Researcher: The site on this MoaD/ThiS family protein from the TACK group mixes exposed hydrophobic side chains with charges of both signs. How does a nanobody cover the greasy parts while satisfying their polar neighbours?

The target is: MPRVRFRFYLTAREVIGSKEVEVEPPGPTLGEALAALRERLGEKSRVVFDGDGSLKAHYTLIMDGEVIRLPRGLSREIPDGAVIDVLPPVGGG

The starting nanobody is: QLQLVESGGGLVQAGGSMRLSCAASRNVDDLYFGWHRQAPGKQRELVAKIFQGYTDYADSVKGRFTISRDNTKNTVYLQMNSLKVEDTAVYYCAAYDFIEREIYWGQGTQVTVSS

Folding the sequences together gives this model.
């Protein structure tokens, strides 16, 4: 199973208390990695996840210089040792 | 549209140093920047990134490469020290534009390290 490292910035980093969180999901997909992340964060997950378990719409996932678009990207297989940046909204939109 | 232009590449002896520049067409203070490289026959890989003062590096370059930004010149740099033959690659600057929600790429600059 892949080891996946999620990196956080700004308010999310402060709330979570770490620059990164590593998870080892039971399967290879991004959706499984995000579910594992949500479980690891517990109550703190609300800083990046909505109540229905989905990533908040204004967050951006970047891996290896590529934006991963959701929900389509949930089925994407993630390599072992991957680093995913969880970028907060900037500029307030 | 955000435009990125890399410069500073060329031929260098192993053990040498080189500084790459990535000039942006507009203000870059809050943008997410990455330097990537693609060696012959390999997939493109992230080498270094900078976002609002946060930096990170690939393990293969930690301690040898430094990413930095000069916001007065709208330019991001990659200082490469103790260069090795395996650092030979085309180096690309990339930035994520939060308004367009797209990644923009430069055209690349060749770095060749000779033994």
């Amino acid at each position: 199973m892949p080891r996946v490292r999620f990196r956080f910035y700004l308010t999310a980093r402060e709330v979570i208390g770490s620059k990164e969180v590593e998870v080892e999901p039971p399967g290879p997909t991004l959706g499984e990695a995000l579910a594992a992340l949500r479980e690891r964060l517990g109550e703190k997950s609300r800083v990046v996840f909505d109540g229905d378990g989905s990533l908040k719409a204004h967050y951006t996932l970047i891996m290896d210089g590529e934006v991963i678009r959701l929900p389509r990207g949930l089925s994407r297989e993630i390599p072992d040792g991957a680093v995913i940046d969880v970028l907060p909204p900037v500029g307030g939109g | 549209q955000l435009q990125l232009v890399e410069s500073g590449g060329g031929l260098v002896q192993a053990g040498g140093s080189m500084r790459l520049s990535c000039a942006a067409s507009r203000n870059v203070d809050d943008l997410y920047f990455g330097w990537h490289r693609q060696a012959p026959g390999k997939q493109r890989e992230l080498v270094a990134k900078i976002f609002q003062g946060y930096t990170d590096y690939a393990d293969s370059v930690k301690g040898r490469f430094t990413i930095s930004r000069d916001n007065t010149k709208n330019t991001v740099y990659l200082q490469m020290n103790s260069l090795k033959v395996e650092d030979t690659a085309v180096y690309y600057c990339a930035a994520y534009d939060f308004i367009e929600r797209e990644i923009y790429w430069g055209q690349g600059t060749q770095v060749t390290v000779s033994s």

Modeller: Every structure and binding effect here is a prediction, with no experiment behind it. Numbering is sequential along each chain, not by an antibody scheme. Mutations are always in the binder, and each variant is compared with the parent sequence, the best design up to that point.

Researcher: Does Lys49 to Tyr in CDR2, with Tyr96 to Thr in CDR3, strengthen binding?

Modeller: No, predicted binding gets far weaker. Lys49, though near target Arg7, forms a salt bridge with target Asp85 and a hydrogen bond to target Tyr9. Tyr96 covers the target's Thr60, Ile62 and Val67. The variant has no reliable docking geometry, and neither mutation can be blamed alone.

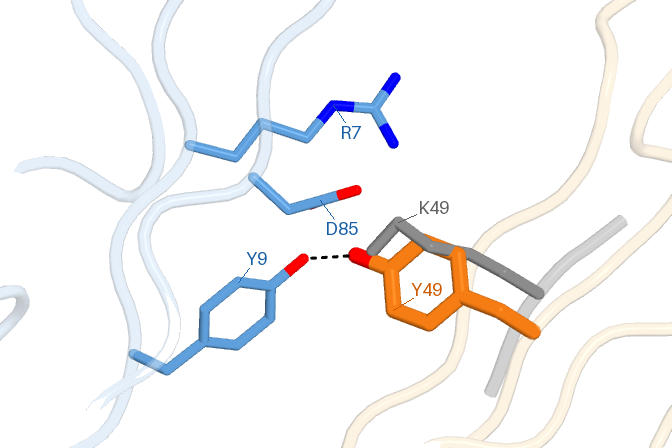
Lys49 to Tyr, with the old side chain gray, the new one orange, and target Arg7, Tyr9 and Asp85 blue. Throughout, dashed lines are the polar contacts of just the one model drawn; the text follows the consensus of the predictions, so the two can differ.

Researcher: Does Lys49 to Leu, with Tyr54 to Met in the same loop, help or hurt?

Modeller: It hurts predicted binding. Leu49 still touches target Tyr9 but cannot form the salt bridge. Tyr54 lies against the target's Tyr9, Leu10 and Arg13, whereas Met54 only grazes Leu10. The binder also shifts, and its Tyr32 trades a hydrogen bond with target Asp85 for one with the backbone of target Pro88.

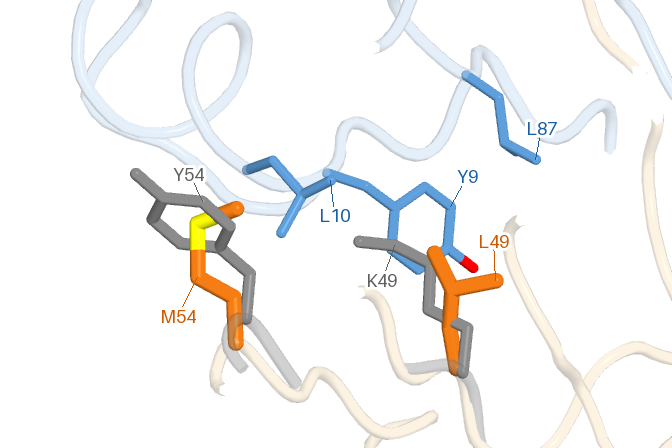
Lys49 to Leu and Tyr54 to Met near target Tyr9, Leu10 and Leu87, with the old binder laid onto the new pose.

Researcher: What is the verdict on Tyr32 to Met in CDR1, with Phe51 to Ile and Gln52 to Val in CDR2?

Modeller: Strongly detrimental in the prediction, with no trustworthy placement. In the parent sequence, Tyr32 rests on target Ile62 and Leu87 while hydrogen-bonding to Asp85, a combination methionine cannot supply. Phe51 meets target Tyr9, Leu87 and Val90, and Gln52 meets target Leu10, so several losses could contribute.

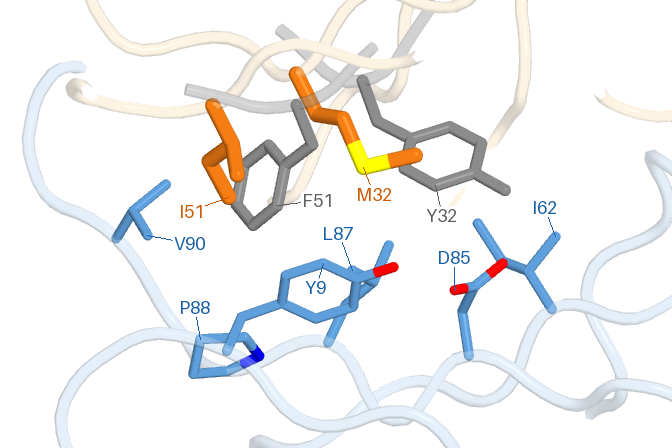
Phe51 to Ile and Tyr32 to Met, with target Tyr9, Ile62, Asp85 and Leu87.

Researcher: Is the CDR3 variant with Tyr96 to Arg, Arg101 to Ile and Ile103 to Leu a poorer binder than the parent sequence?

Modeller: Yes, it is predicted to be far poorer, and its contacts are uncertain. Tyr96 and Ile103 both cover target Ile62 and Val67, while the backbone of Arg101 bonds to target Arg69. Arginine at 96 may suit that hydrophobic patch badly, but its effect is not isolated.

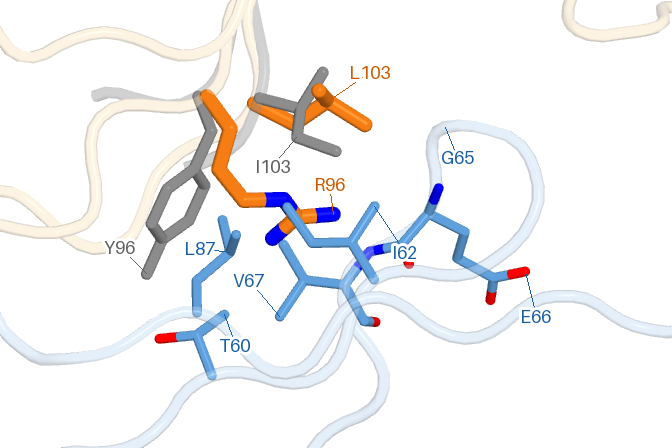
Tyr96 to Arg and Ile103 to Leu, laid onto the earlier pose beside target Thr60, Ile62, Gly65 and Val67.

Researcher: Does Phe51 to Ile with Tyr96 to Phe raise, lower or preserve binding?

Modeller: It raises predicted binding, and both mutations enter the parent sequence. Phe96 gives up the hydrogen bond to target Thr60 but keeps the ring's packing and adds target Leu87. Ile51 touches target Tyr9 and Asp85, leaving Leu87 and Val90, and binder Tyr32 loses its hold on Asp85. A wholly nonpolar ring at 96 may outweigh those losses, though the credit cannot be divided.

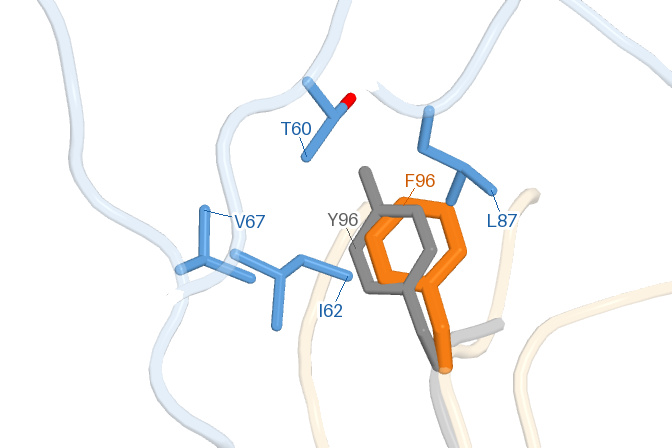
Tyr96 to Phe, with target Thr60, Ile62, Val67 and Leu87.

Researcher: Is the variant with Lys49 to Met and Ile51 to Lys worth pursuing?

Modeller: No, it is expected to bind far worse, and no dependable complex emerges. Met49 cannot form the salt bridge with target Asp85, and Lys51 puts a charge where isoleucine lies against target Tyr9. A lysine at 51 apparently cannot stand in for the one at 49.

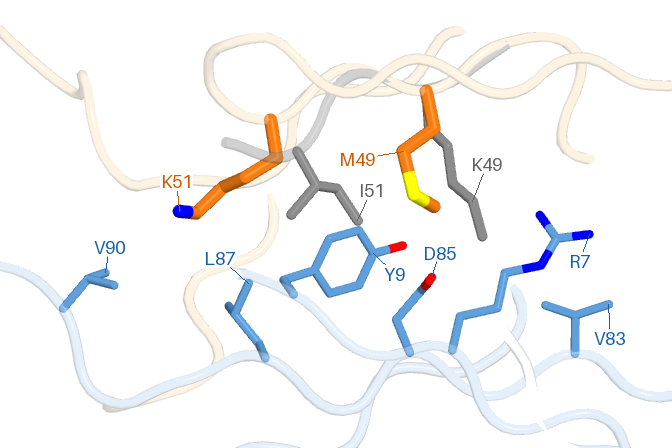
Lys49 to Met and Ile51 to Lys, laid onto the earlier pose near target Arg7, Tyr9, Asp85 and Leu87.

Researcher: Does Lys49 to Tyr alone strengthen binding?

Modeller: No, computed binding gets far weaker, leaving the binder's position unresolved. Tyrosine removes a positive charge near target Arg7, but also the pairing with target Asp85. That pairing probably matters more than the repulsion, and the ring may also fit poorly.

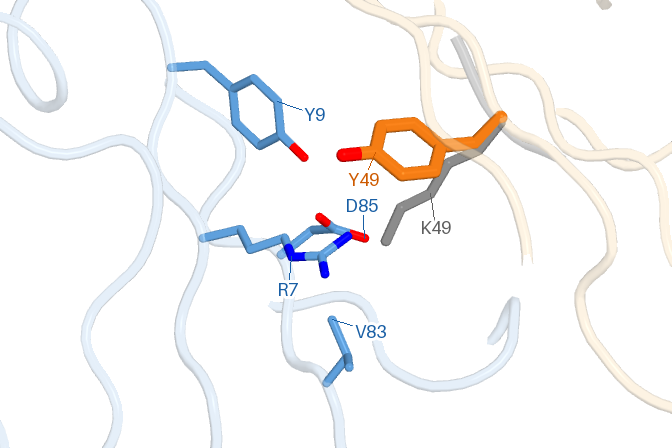
Lys49 to Tyr, laid onto the earlier pose beside target Arg7, Tyr9, Val83 and Asp85.

Researcher: Do Tyr32 to Thr and Arg101 to Tyr help or hurt?

Modeller: They hurt badly in the prediction, which offers no credible arrangement. Tyr32 touches target Ile62 in the parent sequence, and threonine may be too short to reach it. Arg101 hydrogen-bonds to target Thr60 and, through its backbone, to target Arg69, so a ring there could also be disruptive.

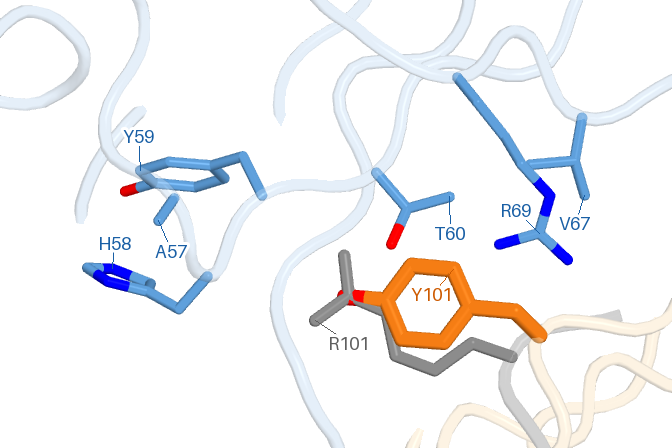
Arg101 to Tyr, with target His58, Tyr59, Thr60 and Arg69.

Researcher: Your verdict on Asp56 to Gln, in CDR2?

Modeller: Highly detrimental to modelled binding. Asp56 forms a salt bridge with target Arg7, and the variant cannot be placed with confidence. Glutamine can hydrogen-bond but is neutral, which suggests that the negative charge matters here.

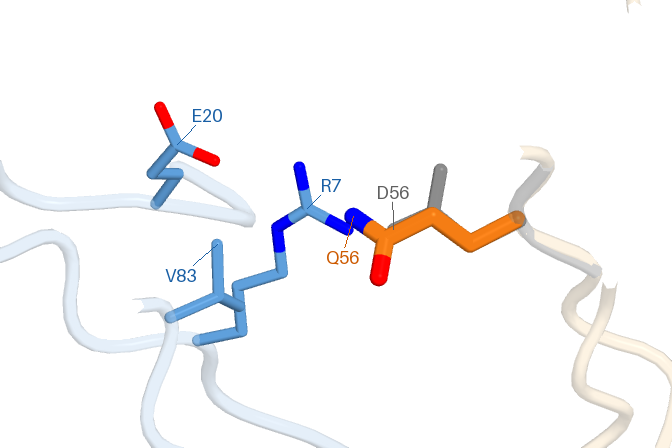
Asp56 to Gln, laid onto the earlier pose near target Arg7, Glu20 and Val83.

Researcher: Do Ile51 to Phe and Ile103 to Met make a poorer binder?

Modeller: No, a better one by prediction, and both are carried forward. Phe51 keeps target Tyr9 and exchanges Asp85 for Leu87 and Pro88. Met103 reaches target Ile62 as well as Gly65, which is all that Ile103 touches. Binder Tyr32 also regains its packing on target Asp85 and Leu87 and its hydrogen bond to Asp85. Together, the broad ring and flexible methionine seem to cover the hydrophobic strands better.

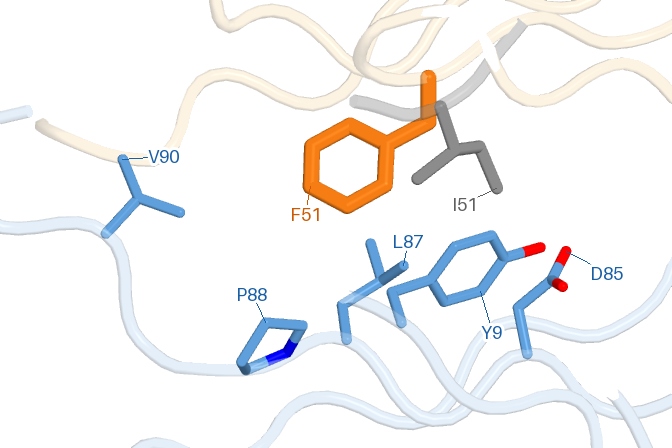
Ile51 to Phe, with target Tyr9, Asp85, Leu87 and Pro88.

Researcher: Is binding raised, lowered or preserved by Tyr32 to Asn with Tyr54 to Leu?

Modeller: Predicted binding is sharply lowered, and the new contacts cannot be read reliably. Tyr32 spans target Ile62, Asp85 and Leu87, and Tyr54 leans on target Tyr9 and Arg13. The smaller replacements probably cannot match the reach and flat surfaces of those rings.

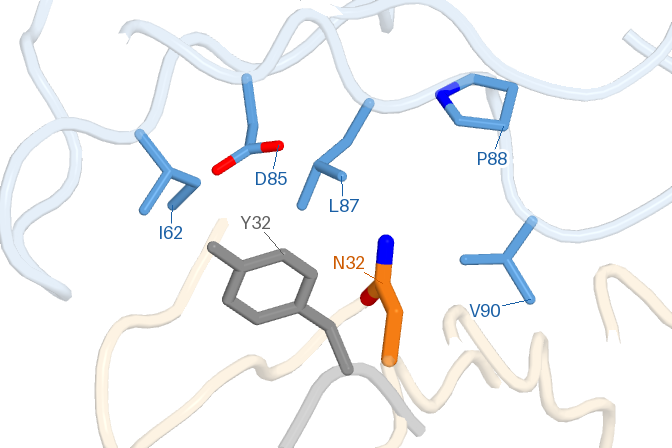
Tyr32 to Asn, with target Ile62, Asp85 and Leu87.

Researcher: Is Phe33 to Val, in CDR1, worth pursuing?

Modeller: Yes, it is predicted to bind better, and it joins the parent sequence. Neither residue makes steady contact with the target, so the contacts do not explain the gain. An effect on how the loop presents neighbouring Tyr32 is only a possibility.

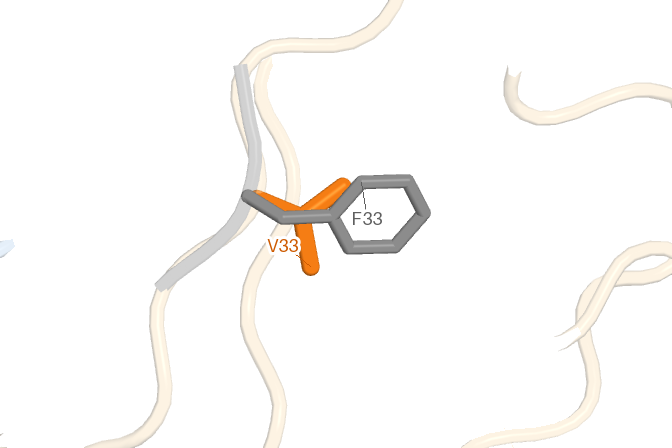
Phe33 to Val, with no target residue close enough to be drawn.

Researcher: Does Arg101 to Glu strengthen binding?

Modeller: No, modelled binding gets weaker. Glu101 keeps the backbone hydrogen bond to target Arg69 but forms no salt bridge with it, and the hydrogen bond to target Thr60 disappears. Binder Lys49 gains packing against target Tyr9, which does not compensate. Another acid between the binder's Glu100 and Glu102 may be unfavorable.

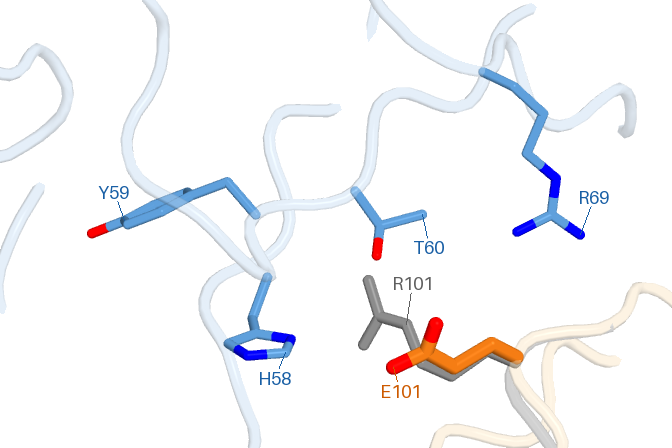
Arg101 to Glu, with target His58, Tyr59, Thr60 and Arg69.

Researcher: Does Tyr32 to Asp, with Phe98 to Arg in CDR3, help or hurt?

Modeller: It is predicted to hurt greatly, with no convincing bound structure. Asp32 would put an acid where tyrosine bonds to target Asp85, and Arg98 a charge where phenylalanine covers target Leu87 and Val90. Either mismatch could be responsible.

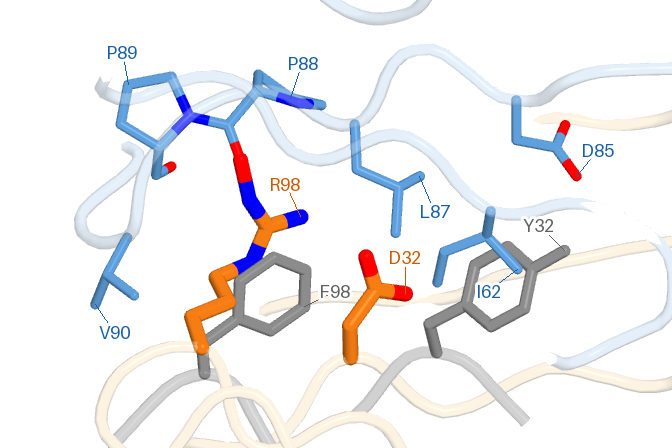
Phe98 to Arg and Tyr32 to Asp, with target Ile62, Asp85, Leu87 and Val90.

Researcher: And the verdict on Gln52 to Phe, Asp56 to Glu and Arg101 to Gln?

Modeller: Beneficial, as computed, and all three pass into the parent sequence. Phe52 keeps target Leu10 and adds Val90, while Glu56 preserves the salt bridges to target Arg7 and Lys19. Gln101 retains the backbone bond to target Arg69 but loses the bond to Thr60, and binder Phe51 leaves target Pro88. Wider hydrophobic coverage is a plausible reason, though no mutation is isolated. The Thr60 bond appears dispensable in this combination.

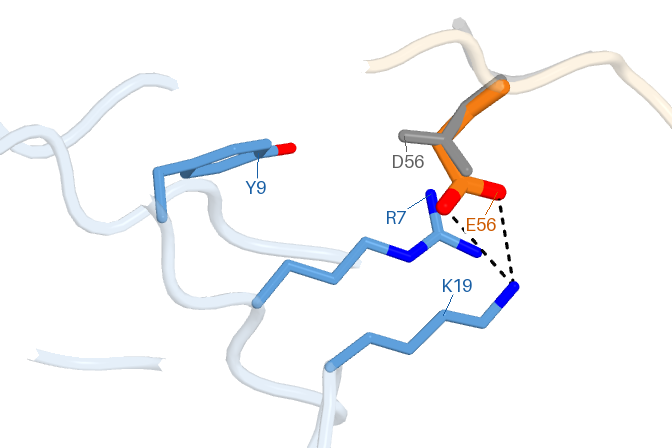
Asp56 to Glu, with target Arg7, Tyr9 and Lys19.

Researcher: Is the variant with Tyr32 to Ile, Gly53 to Asp and Phe98 to Tyr a poorer binder?

Modeller: Yes, far poorer in the prediction, with its orientation in doubt. Ile32 cannot hydrogen-bond to target Asp85, and Tyr98 adds a hydroxyl to a ring that covers target Leu87 and Val90. Gly53, in CDR2, has no steady target contact, but replacing it might strain the loop.

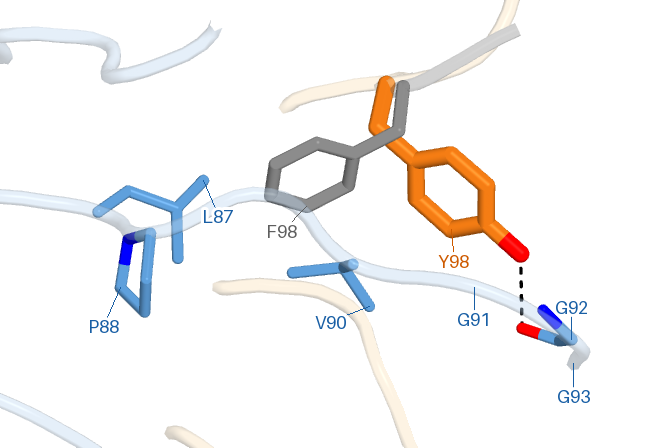
Phe98 to Tyr, with target Leu87, Pro88, Val90 and Gly91.

Researcher: Does Phe96 to Leu raise, lower or preserve binding?

Modeller: It lowers predicted binding. Leu96 keeps target Thr60 and Ile62 but misses Val67, and binder Met103 loses target Ile62. New hydrogen bonds from binder Glu100 and Gln101 to the target's Arg69, Tyr59 and Thr60 do not make up the difference. The ring probably fills this patch better.

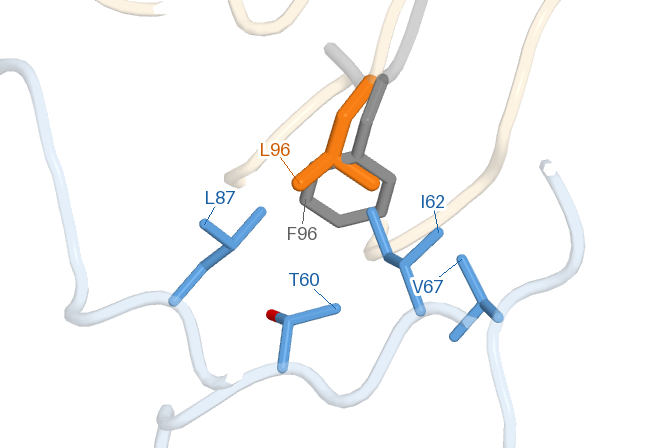
Phe96 to Leu, with target Thr60, Ile62, Val67 and Leu87.

Researcher: Which design ranks highest overall?

Modeller: The one that differs from the start by Phe33 to Val, Gln52 to Phe, Asp56 to Glu, Tyr96 to Phe, Arg101 to Gln and Ile103 to Met. It is predicted to bind far better than the start, with a confidently modelled interface.

Its sequence is: QLQLVESGGGLVQAGGSMRLSCAASRNVDDLYVGWHRQAPGKQRELVAKIFFGYTEYADSVKGRFTISRDNTKNTVYLQMNSLKVEDTAVYYCAAFDFIEQEMYWGQGTQVTVSS

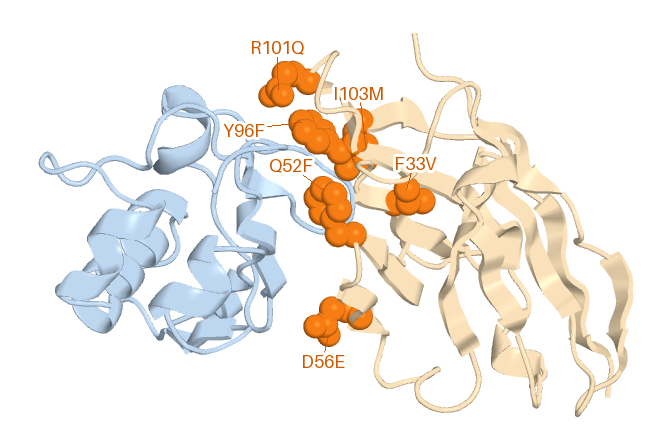
The whole final complex, with the target pale blue, the binder pale orange and the side chains that differ from the start as orange spheres.

Researcher: So what does this target want from a binder?

Modeller: The predictions favor aromatic cover for its hydrophobic surface. Binder Phe96 sits on target Thr60, Ile62 and Val67, with binder Met103 alongside. Phenylalanines at binder positions 51, 52 and 98 share the target's Tyr9, Leu10, Leu87 and Val90, and binder Tyr54 extends the cover to target Arg13. Binder Tyr32 combines packing with a hydrogen bond to target Asp85. Every variant replacing it fares far worse, though each carries other mutations too.

Among the binder's polar positions, they favor an acid at 56, facing target Arg7 and Lys19, and lysine at 49, which pairs with target Asp85 in earlier designs and hydrogen-bonds to target Tyr9 in the final one. Target Arg69 is held by binder Glu102 and the backbone of Gln101. Valine is preferred to phenylalanine at binder position 33, for no reason the contacts show.

Single mutations argue against tyrosine at 49, neutral glutamine at 56, leucine at 96 and glutamate at 101. Less directly, the combined variants suggest keeping the rings at 32 and 54, and keeping charges out of positions 32, 51, 96 and 98.